User: The target is a polymerase beta nucleotidyltransferase domain-containing protein from Cysteiniphilum: MMNYGLNNYHIDEIHAILSLFPEIKTAVLFGSRAMGNYKEASDIDIALIGKEINFKVLINLKDQFENSNIPYFVDLVDYQTIASEALLEHIDEVGIIIYNSPSAD

The starting binder is a 71-residue minibinder: PPPNPAAMRLLKLALDEMRRIGPGNPEMEAVAAELVAESGDPEAADLLEEFLREHGVEPSEESIAAIEEVR

This is the structural model for those sequences.
């Protein structure tokens, strides 16, 4: 199983939290964990994809992660609002899809 | 009715994110105002008012209404 410095319980909890929000269609891991150069306490960097994602969804999602058993800071960005071309290129080049909404069926 | 601590917690997260992204975004301010109103807590009004003052943002009509509602 893929782990990116995360155990299966952390990955399962990330999926469970993301599934609470139907607005989120895809989640993409990026940053040091996606590149494989993370440290033990590195943040979890996740780009969220979905046309209905807005600020309210983002804040509620941040709250879910802060009240979770995940011991790392989860840094969340809304892919459609990223202004930095360097960040977009990074996500497009090294990003790893870690979640697809089950309702995509 | 008693204050809503979940709305207060979400307001604090919203204000923190607005500081990071940019405090003058009217769509984000509207969410913060909604959370102030949902909180039912005068402290939430104080937090939003102070945030807008600190960043030189003229409060929207929605922010003013939410602040007045909980005070």
């Amino acid at each position: 199983m893929m782990n990116y410095g995360l155990n299966n319980y952390h990955i399962d909890e990330i999926h469970a939290i993301l599934s609470l929000f139907p607005e989120i269609k895809t989640a993409v891991l990026f940053g040091s964990r996606a590149m494989g150069n993370y440290k033990e306490a590195s943040d979890i960097d996740i780009a969220l994809i979905g046309k209905e994602i807005n600020f309210k969804v983002l804040i509620n999602l941040k709250d879910q992660f802060e009240n979770s058993n995940i011991p790392y800071f989860v840094d969340l960005v809304d892919y459609q609002t990223i202004a930095s071309e360097a960040l977009l290129e990074h996500i497009d080049e090294v990003g790893i899809i870690i979640y697809n909404s089950p309702s995509a069926d | 009715p008693p204050p809503n601590p979940a709305a207060m917690r979400l307001l604090k997260l919203a204000l923190d994110e607005m500081r990071r992204i940019g405090p003058g975004n009217p769509e984000m301010e509207a969410v913060a105002a909604e959370l102030v109103a949902e909180s039912g807590d005068p402290e939430a009004a104080d937090l939003l008012e102070e945030f807008l003052r600190e960043h030189g943002v003229e409060p929207s009509e929605e922010s003013i209404a939410a602040i007045e509602e909980v005070r």

Where do they meet?

Reply: Mainly along the target's helical stretch from F55 to N67. All structures and effects on binding here are inferred by computation, not observed.

On binder helix 1, A14 lies against the target's F55 and I59, M18 against F55, L10 against N60 and D63, and L13 against D63. R9 forms a salt bridge with target D63, and E17 forms one with K62 while touching F55. R20 sits near the like charge of K62. On binder helix 2, M28 and V31 also meet F55, while V31 touches target K56 and E34 pairs with its charge.

User: What do A14I and M28I do?

Reply: Predicted affinity is much lower. Both original residues touch target F55, with A14 also meeting I59, but the variant has no reliable placement on the target. Isoleucine branches close to the backbone and may fit poorly at either position.

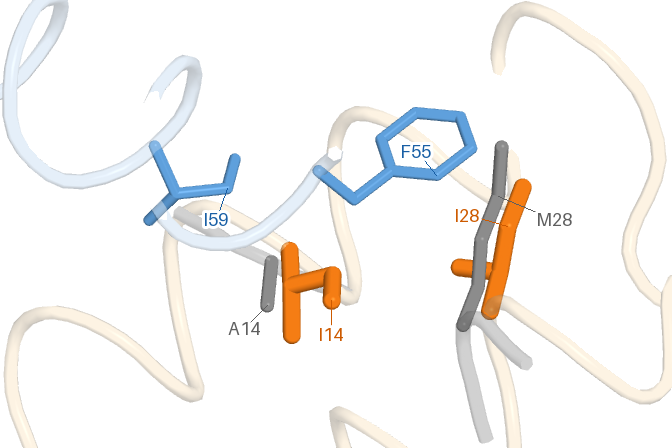
A14I and M28I near target F55 and I59, with old side chains gray, new ones orange and target residues blue. Throughout, dashed lines are the polar contacts of just the one model drawn; the text counts only contacts that most of the models share.

User: And A14M with R20W?

Reply: This variant is predicted to bind worse. M14 still meets target F55 and I59, while W20 leaves the neighborhood of K62 without making a lasting contact. Binder L13 gains I59 and E27 gains F55, but E17 and M18 lose F55, perhaps displaced by the longer methionine.

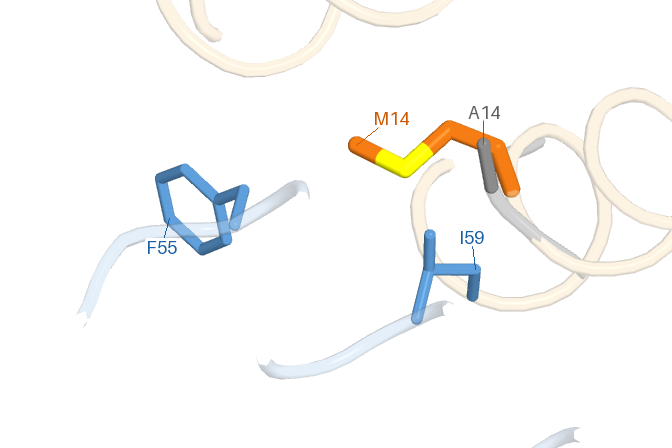
A14M beside target F55 and I59.

User: What about R9K and L10E?

Reply: The modelled interface deteriorates sharply. R9's salt bridge to target D63 and L10's contacts with N60 and D63 give way to an uncertain arrangement. Lysine keeps the positive charge, but glutamate puts an acid beside D63, where repulsion is plausible.

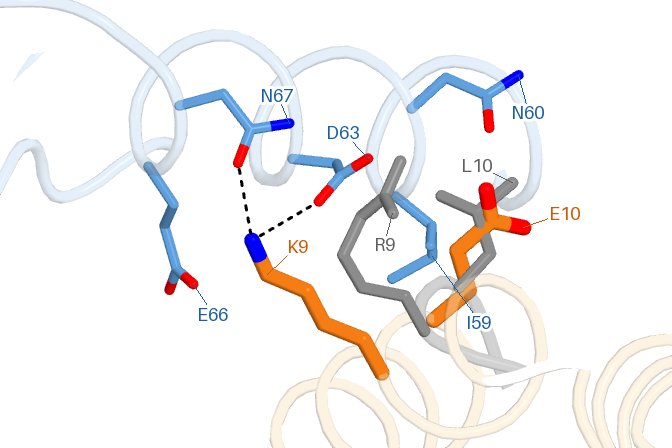
R9K and L10E with target I59, N60, D63, E66 and N67.

User: How do R9S, M28V and V31I fare?

Reply: They are expected to hurt badly, and no dependable complex emerges. Serine cannot replace R9's charge pairing with target D63, and the other two substitutions reshape the cover over F55. Any of them could be responsible.

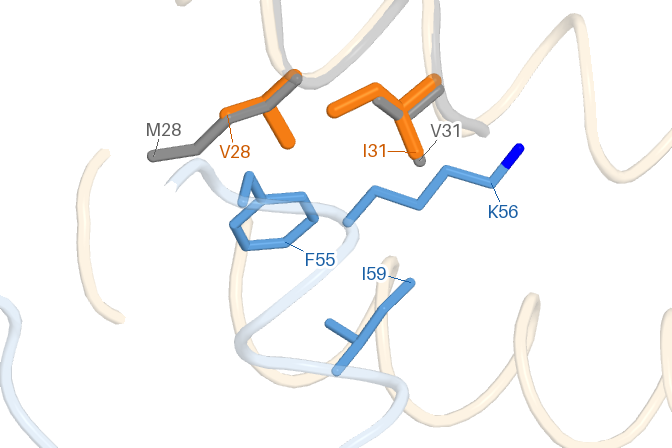
M28V and V31I near target F55, K56 and I59.

User: Suppose we take R9Y, E17V and R20N.

Reply: That is expected to be a far weaker binder, with no clear docking position. N20 removes a positive charge near target K62, but Y9 and V17 cannot form the salt bridges to D63 and K62, which probably matter more.

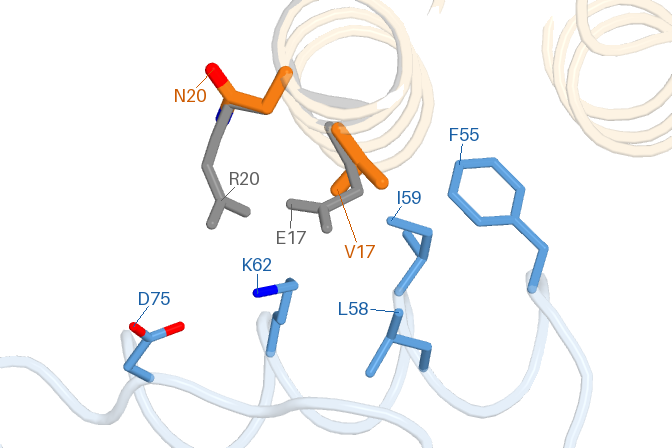
E17V and R20N, overlaid on the parent's pose, with target F55, L58, I59, K62 and D75.

User: What happens with E17M, E34A and E38V?

Reply: Predicted affinity falls steeply, and the binder's position becomes uncertain. E38 only grazes target K56 in the parent sequence, so the likelier cost is losing the acids that pair with the target's lysines, E17 with K62 and E34 with K56.

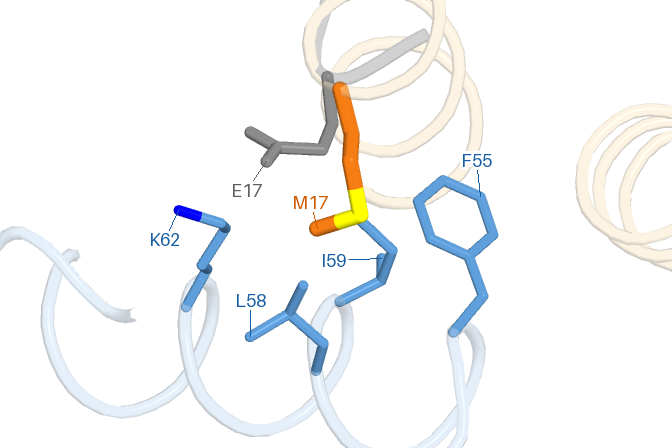
E17M, superimposed on the parent's pose, among target F55, L58, I59 and K62.

User: And R9S with E17I?

Reply: The modelled interface deteriorates. I17 nestles against target F55, L58, I59 and K62, and binder R20 gains D75. However, S9 makes no lasting contact, L10 loses target N60, and the salt bridges to D63 and K62 are gone. The added hydrophobic contact apparently cannot make up for these losses.

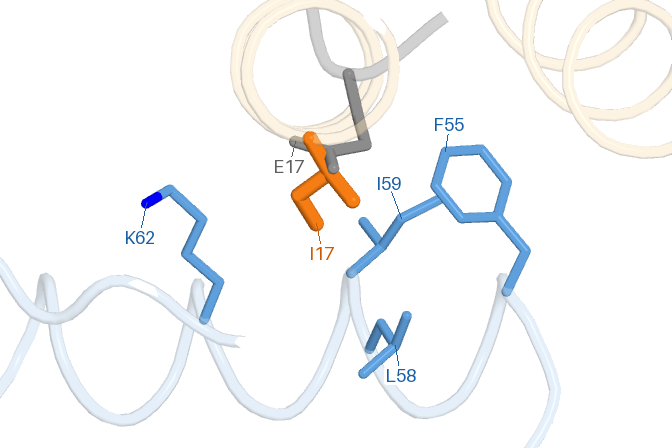
E17I among target F55, L58, I59 and K62.

User: What of L13G and R20I?

Reply: The pair is expected to hurt, and the binding geometry is unresolved. Isoleucine removes R20's like charge near target K62, but glycine gives up the side chain resting on D63 and may loosen helix 1.

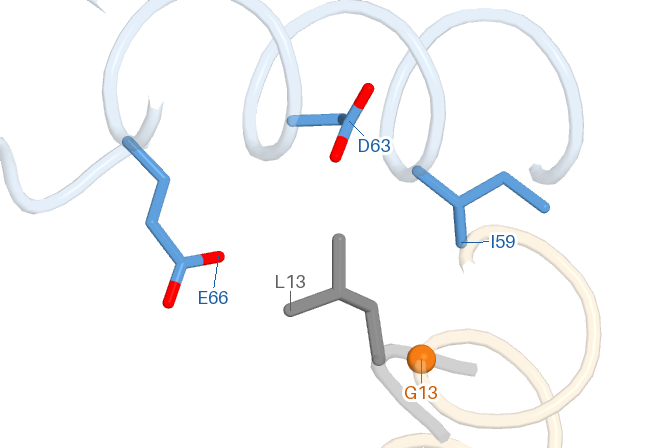
L13G near target I59, D63 and E66.

User: How about L10F, R20A and E38R?

Reply: This variant is predicted to bind much worse and finds no convincing fit. Phenylalanine may be too bulky for L10's place against target N60 and D63. A20 removes a positive charge near target K62, but R38 adds one where it could repel K56.

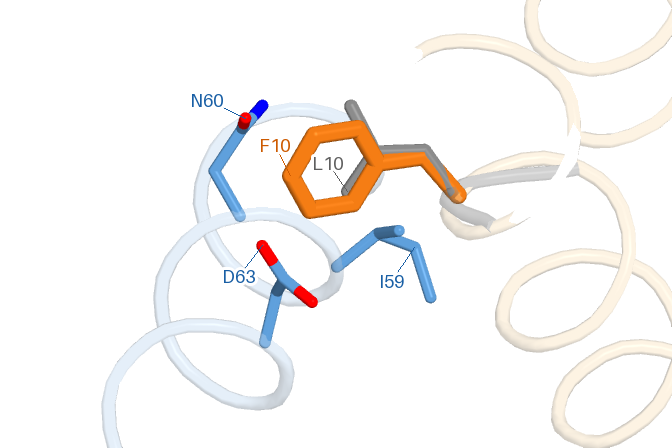
L10F, laid over the parent's pose, beside target I59, N60 and D63.

User: What do E17H, M18N and E38R give?

Reply: A far weaker binder is expected, with no trustworthy placement. Histidine is a poor substitute for E17 in pairing with target K62, and polar asparagine seems less suited than methionine to F55. R38 may again repel K56.

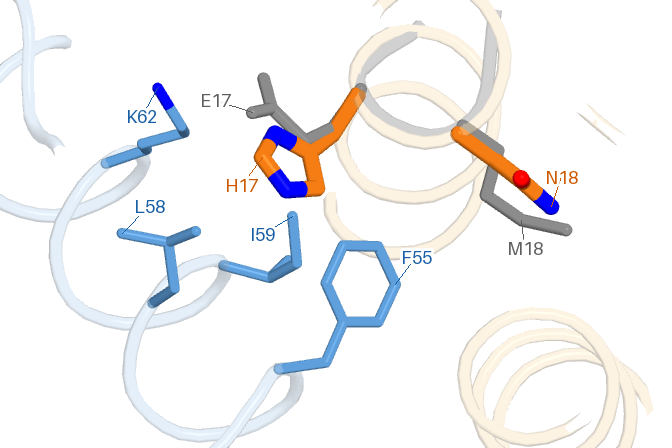
E17H and M18N, overlaid on the parent's pose, with target F55, L58, I59 and K62.

User: And R9M, L10S and E34V?

Reply: Predicted affinity is far lower, and the contacts cannot be assigned. The partners of target D63 and K56 both lose their charge, while serine offers N60 and D63 much less surface than leucine does.

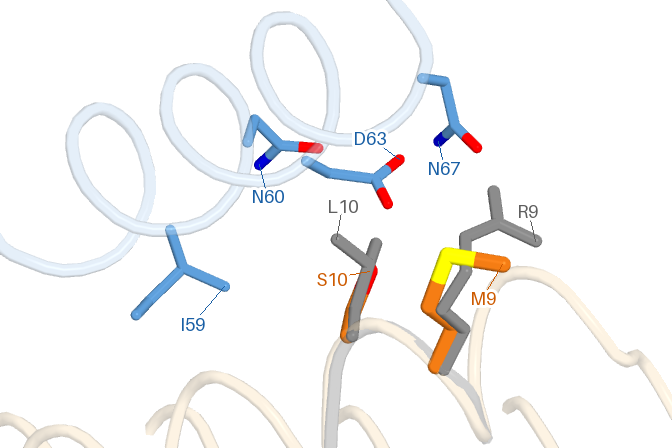
R9M and L10S, superimposed on the parent's pose, near target I59, N60, D63 and N67.

User: What about L10G with E34D?

Reply: The modelled interface deteriorates severely, leaving the binder without a settled position. Glycine removes the side chain touching target N60 and D63. Aspartate keeps E34's charge but may be too short to reach K56.

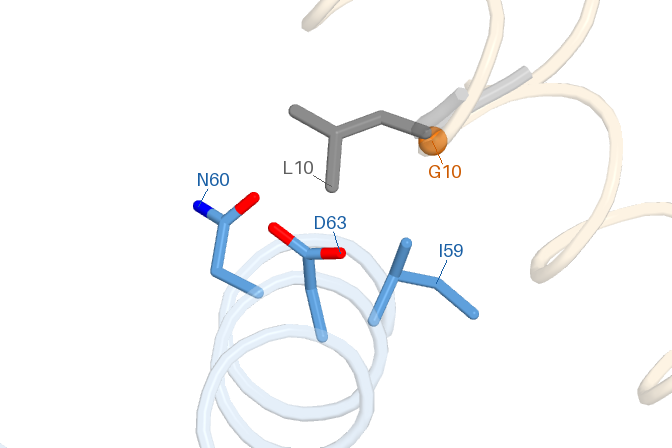
L10G beside target I59, N60 and D63.

User: How do M28H and L35Y fare?

Reply: This variant is predicted to bind better and becomes the parent sequence. H28 keeps methionine's contact with target F55, and Y35 reaches I59, whereas L35 has no lasting target contact. Binder L10 loses N60. Extra cover over hydrophobic I59 is a plausible reason for the gain, though neither substitution is tested alone.

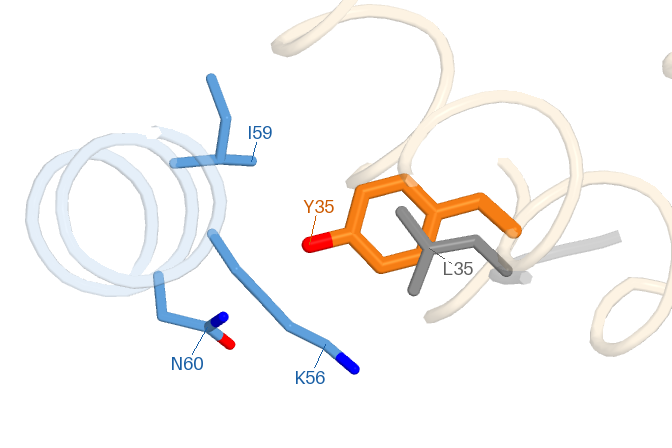
L35Y near target K56, I59 and N60.

User: What do E29Q, G40R and H55N do on top of that?

Reply: Predicted affinity is higher, so all three are carried forward into the parent sequence. Binder positions 29 in helix 2, 40 in a loop and 55 in helix 3 have no lasting target contact before or after. L10 regains target N60, but direct contacts do not explain how the substitutions help.

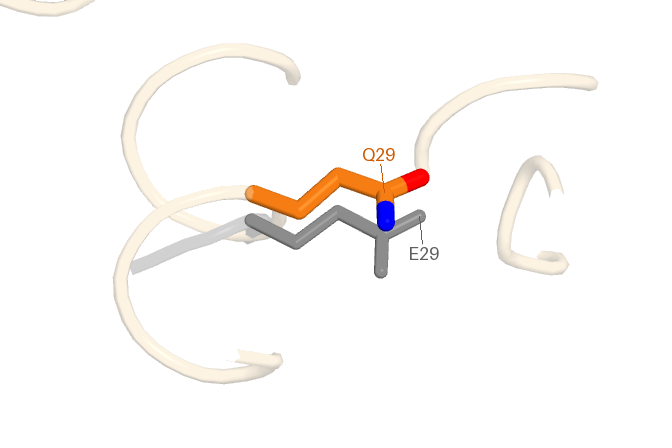
E29Q, with no target residue close enough to be drawn.

User: And A14V, H28R and E38R?

Reply: They are expected to hurt greatly. V14 still touches target F55 and I59, and R28 still meets F55, but R38 brings a like charge close to K56. The parent's contact between L10 and target I59 disappears, as does its salt bridge between R20 and target D75. Repulsion, crowding at position 14 or both may shift the binder.

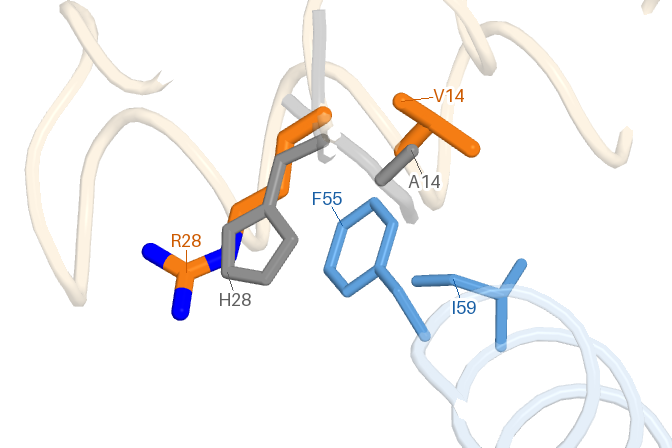
A14V and H28R beside target F55 and I59.

User: What about E17D, M18S and E27Y?

Reply: The variant is predicted to bind far worse, and its placement is unreliable. In the parent sequence, E17 touches target F55 and I59 and pairs with K62, a reach aspartate may lack. Serine removes M18's hydrophobic cover over F55, while tyrosine replaces a residue that only brushes target N54.

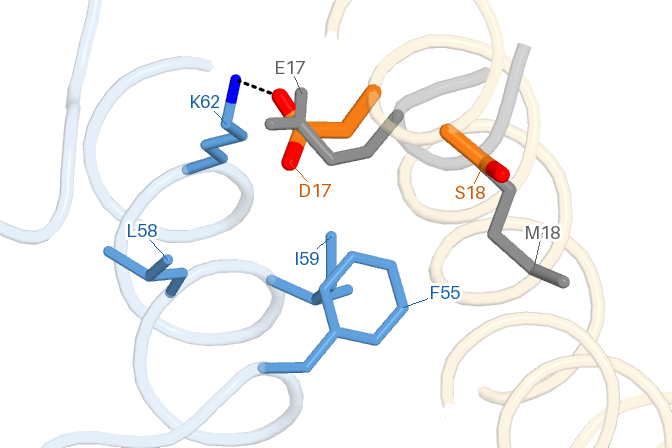
E17D and M18S near target F55, L58, I59 and K62.

User: Which design is best overall?

Reply: The one carrying M28H, E29Q, L35Y, G40R and H55N. It is expected to be a much stronger binder than the start, and its interface is modelled with confidence.

Its sequence is: PPPNPAAMRLLKLALDEMRRIGPGNPEHQAVAAEYVAESRDPEAADLLEEFLRENGVEPSEESIAAIEEVR

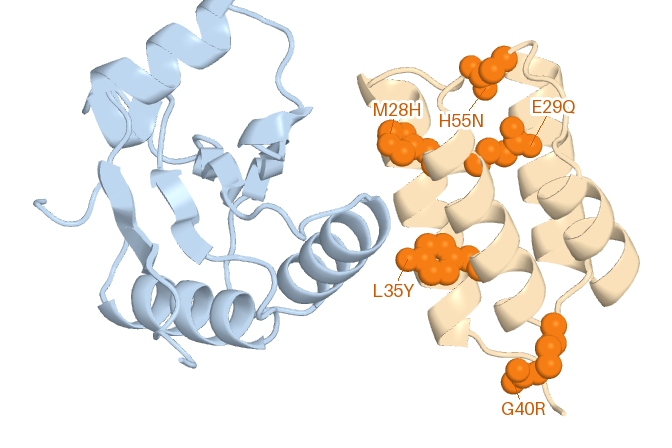
The final complex, with the target pale blue, the binder pale orange and side chains that differ from the start as orange spheres.

User: What does this target want from a binder?

Reply: The predictions favor close cover over the target's hydrophobic F55 and I59, ringed by matching charges. Every variant combines substitutions, so preferences at single positions remain inferences.

For that cover, they favor a small alanine at binder position 14, methionine at 18, valine at 31, and histidine at 28 together with tyrosine at 35. Leucines at 10 and 13 rest against target D63, with L10 also reaching I59 and N60. Around the edge, long charged side chains are favored: R9 for target D63, E17 for K62, E34 for K56, and R20 for D75 despite nearby K62.

The predictions argue against enlarging position 14, placing glycine at 10 or 13, and shortening or neutralizing the salt-bridging residues. They also disfavor like charges, such as glutamate at 10 beside target D63 or arginine at 38 beside target K56.